Designing a nanobody against 5-carboxymethyl-2-hydroxymuconate isomerase

The target, 5-carboxymethyl-2-hydroxymuconate isomerase from Actinomycetes: MPQITVEYSASLTDAFDRRAFALALHPVLAEVAGSDLGAFKTRAYRLDEAVVGDGSGEAMVHVRVALLSGRDAATKAAVSDAALTVLTEHLAGVTGQRVQATVEIAELDKDSYRKQVVGDL

The starting nanobody, numbered sequentially along its chain: EVQLVESGGGVVQPGGSLRLSCAASGSSLSNIFLYWYRQAAGIERELIATINRFDRKDYVDSVKGRFTISRDNSENTMYLQMNSLRAEDTGLYYCAALILRGGIFRVYWGQGTLVTVSS

A model of the two together, with the target as the first chain:
């Protein structure tokens, strides 16, 4: 049931392939967290305005991984560490700018979360 | 080819200790994320301990204070020291590693080593 949000500086539009990142990330996190691969959903938001620190020109990428509630701290740490590792690799080709990459774990309330598949292929 | 091989499982009485090893070949364990999982009969595999590339260690509450994860880069081996063992610690113990090869991250798994805690 993981819901993943990627926010990235507009200056990274060409250097950071969000689709490739999501496709690499999903199977890794599915294995680490023991979650179904088909449940992973990633959306990416280009930030028209992003300010890092003193505003001197650093870019940012922030990834929020929302998991169903009830995971222990060790599992959440493993997921965030794995996500940052994959993200860092997908930023390795960035040149001419310094990027602050961050990951956080959020929770989906398991008692109120609902999922339904609708339609056929 | 990357291989992970667990060893050190066995039968032990409650309150006893075991040290599990996870030896790697085909890849260095230096600066990578390493995991221990366990699987009790009839239960899904659960993460129990991690060590990240900077040697930060994390444990689930049920093993915290009793189990210690560590890495020896010169031996290319990860360890799990298990103290004060309880009957509920019985299960198959797997090591796992997040490894980048050929531009692709994958999680590699060992075959498992059995730990039985019984009186």

All structures and binding outcomes here are computed predictions rather than measurements.

1. I32V and F105L, applied to the starting nanobody, yield a tighter predicted binder, which becomes the parent. In CDR3, L105 lies against the target's T85, V86 and E89, just as the phenylalanine does. Binder position 32, in CDR1, makes no lasting contact with either side chain. The contacts do not explain the gain, and neither mutation can be credited alone.

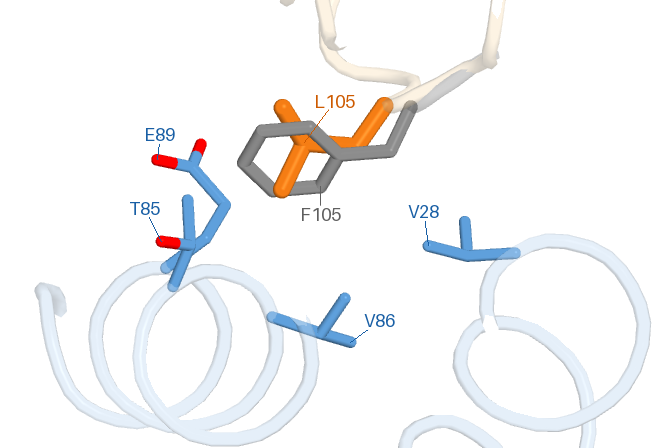
F105L beside target V28, T85, V86 and E89, with the old side chain gray, the new one orange and target residues blue. The close-ups each come from a single predicted structure, whose polar contacts are dashed; a bond that most other predictions lack is treated as absent in the text.

2. Swapping in F33P and F54Y leaves a far stronger predicted binder, and both are kept. In CDR1, F33 rests on target D81 and T85, whereas P33 meets only T85. Binder Y35 and T50 now reach target A78, and binder N52 reaches D81. Position 54, in CDR2, stays off the target. Removing the bulky ring at 33 may let its neighbors settle closer, though F33P is not tested alone.

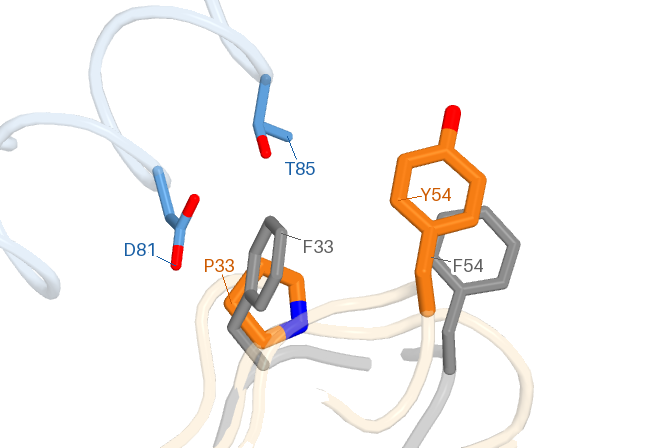
F33P and F54Y, shown with target D81 and T85.

3. The predicted affinity conferred by K57I and L105F roughly equals that of the parent, which stays. Neither residue at CDR2 position 57 engages the target, and F105 covers the same target residues as leucine. Binder R53 gains contact with target T85, while T50 loses target A78 and D58 loses target A77. Position 105 seems to accept either hydrophobic side chain.

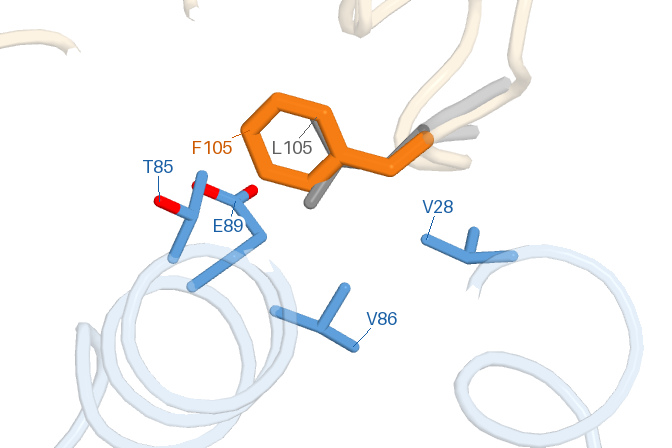
L105F beside target V28, T85, V86 and E89.

4. L98I and V107N, both in CDR3, yield a much looser binder in the prediction and are dropped. L98 spans target V28, A82 and T85, but I98 misses T85. N107 still lies against target E31. Isoleucine branches nearer the backbone and may fit less well, while asparagine may be costly to bury. This variant cannot separate the two effects.

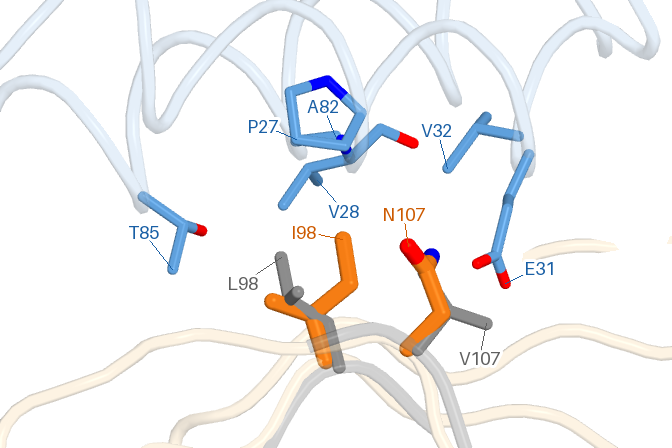
L98I and V107N among target V28, E31, A82 and T85.

5. Introducing N52Y and L100A is expected to leave an equally good binder, so the parent stands. In CDR2, N52 hydrogen-bonds to target D81; the tyrosine still touches D81 but rests on target A78 and bonds to its backbone instead. In CDR3, A100 gives up the leucine's contact with target E89. Binder Y35 and T50 lose A78, D58 loses target A74, and binder D61 nears the similarly charged target D72. Gains and losses may cancel.

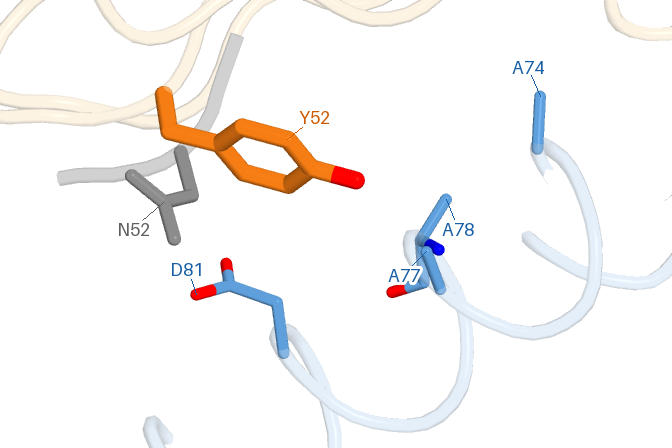
N52Y beside target A74, A77, A78 and D81.

6. The modelled affinity with L98V and L105Q trails that of the parent, and neither is kept. The shorter V98 retains target V28 but loses A82 and T85. Q105 keeps the leucine's contacts and adds a hydrogen bond to the backbone of target T85. Among other shifts, binder Y35 bonds to the backbone of target A78. The added bonds apparently fail to make up for reduced hydrophobic packing.

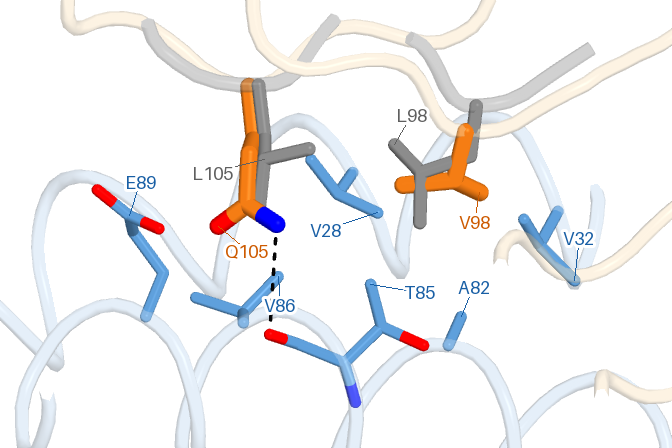
L98V and L105Q with target V28, A82, T85, V86 and E89.

7. R53K and D58I, applied to CDR2, yield a looser predicted binder and are set aside. R53 grazes target T85 and T88, while K53 has no stable contact. I58 still sits on target A74 and A77 and removes a negative charge near target D81. That might be expected to help, but binder N52 loses its hydrogen bond to D81, which could contribute to the decline.

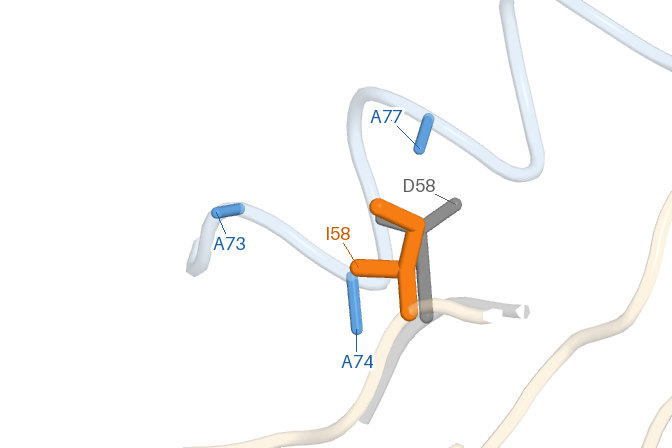
D58I beside target A73, A74 and A77.

8. Swapping P33Y and Y35Q into CDR1 leaves a far weaker predicted binder, so the parent remains. In the parent, P33 touches target T85, and Y35 lies across target V32 and A78. The variant cannot be placed reliably on the target, so its contacts are unknown. Crowding at 33 and loss of the ring at 35 are both plausible causes.

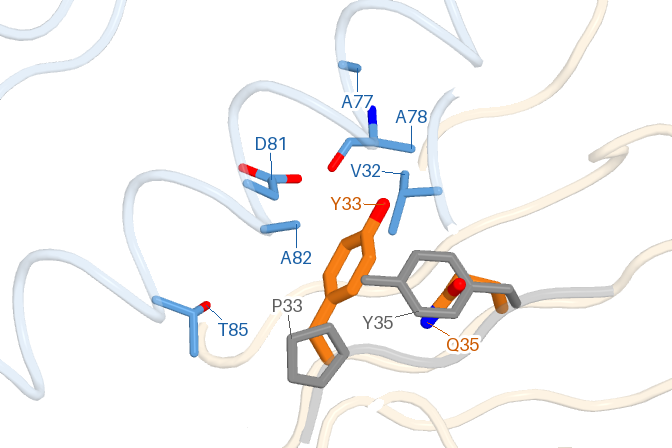
P33Y and Y35Q with target V32, A78, D81 and T85.

9. The computed affinity conferred by P33N exceeds that of the parent, and this variant takes its place. Proline simply rests against target T85, whereas asparagine hydrogen-bonds to T85 and to the backbone of target D81. As the only mutation, it earns the credit. A compact amide seems well matched to the polar groups exposed on this helix.

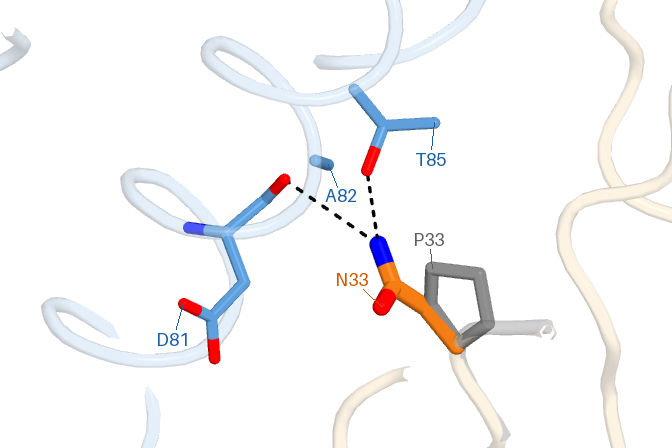
P33N beside target D81, A82 and T85.

10. Y35F, applied to the new parent, yields a binder predicted to be about equivalent, and is not adopted. Both rings lie on target V32 and A78. Since phenylalanine is tyrosine without the hydroxyl, the ring probably does the useful work against these nonpolar side chains.

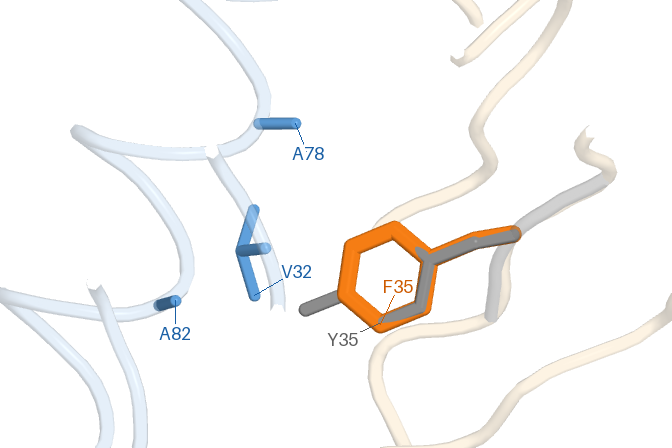
Y35F beside target V32, A78 and A82.

11. Restoring the starting residues with Y54F and L105F leaves predicted binding about as strong, and the parent is retained. Position 54 again makes no lasting contact, and position 105 keeps target T85, V86 and E89. This hints that the gains in variants 1 and 2 owe more to the accompanying mutations, although the surrounding sequence now differs.

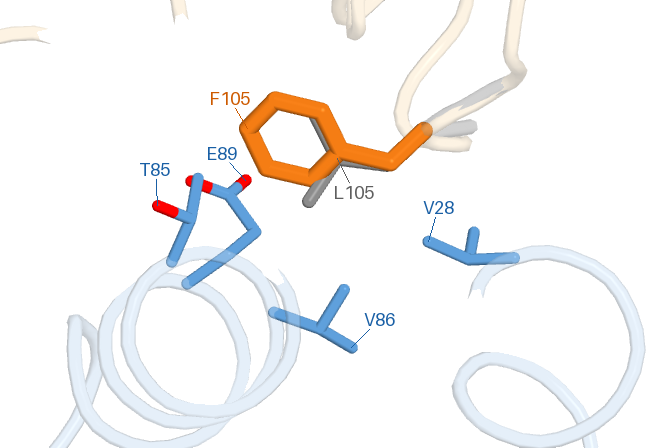
L105F with target V28, T85, V86 and E89.

12. The predicted affinity with Y35R and L98G falls far below that of the parent, and both are discarded. R35 only brushes target V32 and A78, and G98, having no side chain, loses target V28, A82 and T85. Nearby contacts rearrange, with binder L105 leaving target E89 and reaching V28. A charge facing a nonpolar patch and a cavity in place of leucine could each be costly.

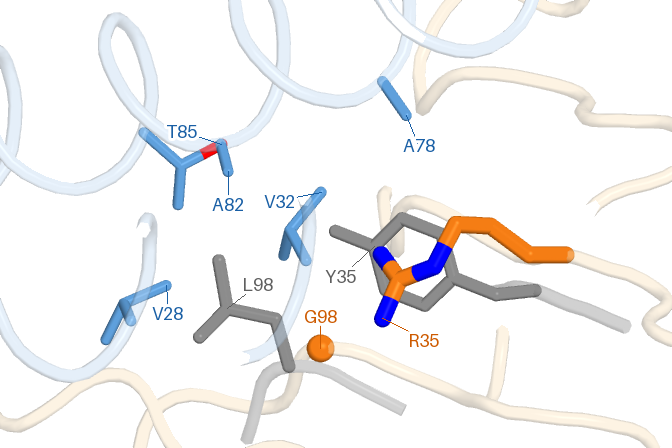
Y35R and L98G among target V28, V32, A78, A82 and T85.

13. R53N yields a binder modelled as on a par with the parent, which is kept. Arginine skims target T85 and T88, and asparagine skims only T85. Neither the length nor the positive charge of arginine appears important at this edge of the interface.

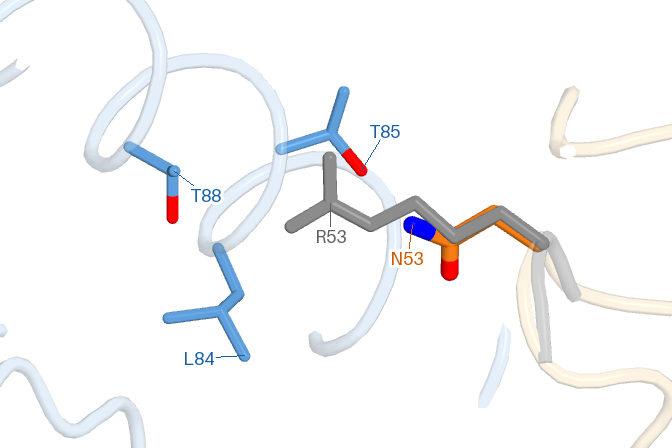
R53N near target L84, T85 and T88.

14. Swapping in N52Q and L105D is predicted to leave a much weaker binder, and neither is carried forward. The longer Q52 touches target D81 without the hydrogen bond. D105 keeps target V86 but loses T85 and E89, perhaps because E89 repels its negative charge. Binder N33 also loses its bond to the D81 backbone, while T50 and D58 lose target A78 and A77, respectively. Either mutation could drive the loss.

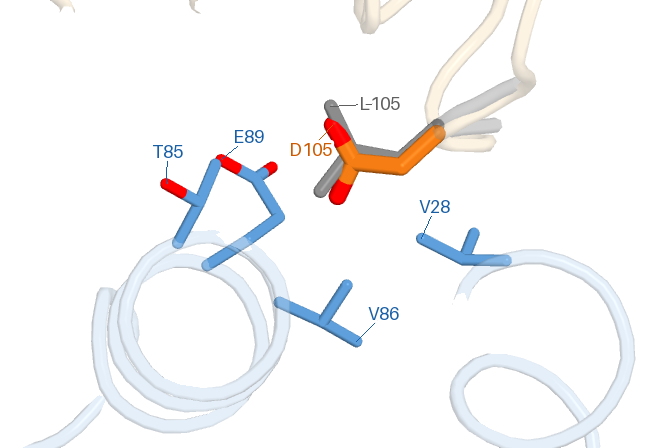
L105D beside target V28, T85, V86 and E89.

15. The expected affinity conferred by L98I and V107W trails the parent's by a wide margin, so both are dropped. I98 holds only target A82. Where V107 sits against target V28 and E31, W107 bonds to the V28 backbone and lies on target E31 and V32. Binder Y35 loses target V32 and A78, and framework Y37 loses its bond to the backbone of target V32. The large indole may wedge the surfaces apart, but L98I could share the blame.

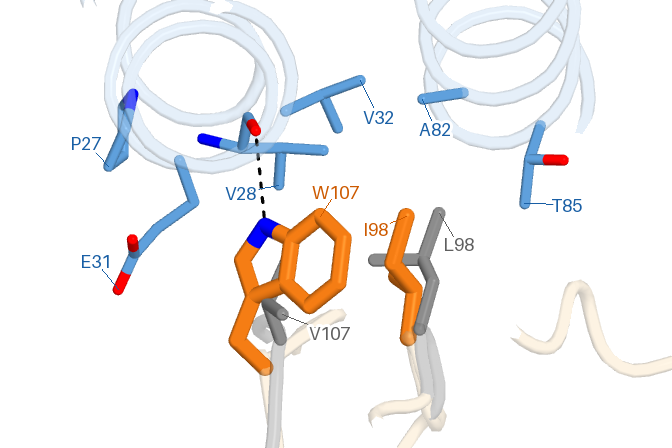
L98I and V107W among target V28, E31, V32, A82 and T85.

16. R53W yields a binder predicted to match the parent, and is not kept. Tryptophan lies against target D81 and L84, replacing arginine's glancing contact with T85 and T88. Fuller contact brings no evident benefit, which, together with R53N, suggests a tolerant position.

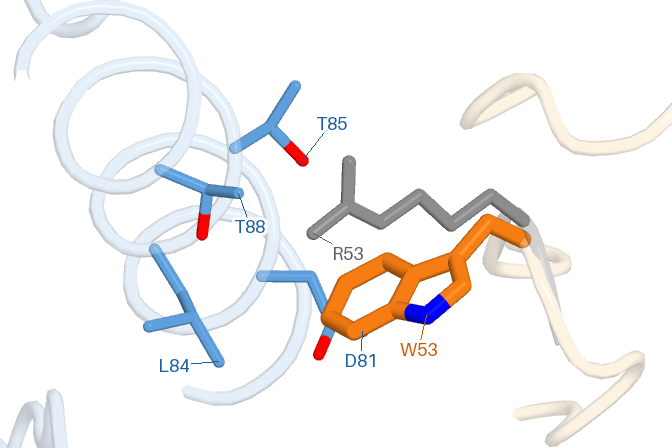
R53W near target D81, L84, T85 and T88.

The best design is variant 9, carrying I32V, F33N, F54Y and F105L. Its interface is modelled with confidence, and it is predicted to bind far more tightly than the starting nanobody.

Final sequence: EVQLVESGGGVVQPGGSLRLSCAASGSSLSNVNLYWYRQAAGIERELIATINRYDRKDYVDSVKGRFTISRDNSENTMYLQMNSLRAEDTGLYYCAALILRGGILRVYWGQGTLVTVSS

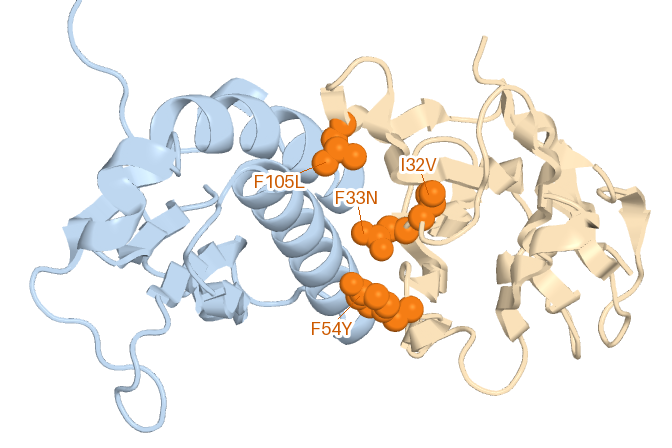
The final complex, with the target pale blue, the binder pale orange and the side chains that differ from the start as orange spheres.

Against this target, the predictions favor close nonpolar packing on the helical surface around V28, V32, A78, A82 and V86. On the binder, that means leucine at 98, an aromatic ring at 35, leucine or phenylalanine at 105, and valine at 107. Every variant replacing L98 fares worse, although each also carries another mutation.

The predictions also favor short polar side chains facing target D81 and T85. Asparagine at binder position 33 has the most direct support, and asparagine at 52 supplies a hydrogen bond to D81. The binder's framework residues Y37 and W109, never varied, bond to the target's V32 backbone and E31, respectively. Binder positions 53, 54 and 57 appear to allow more freedom.

Judging from paired mutations, the changes to avoid in the binder are shortening or reshaping L98, losing the ring at 35, making 105 polar or acidic, and putting a polar or very bulky residue at 107. An added hydrogen bond does not seem to improve predicted binding when packing is lost alongside it.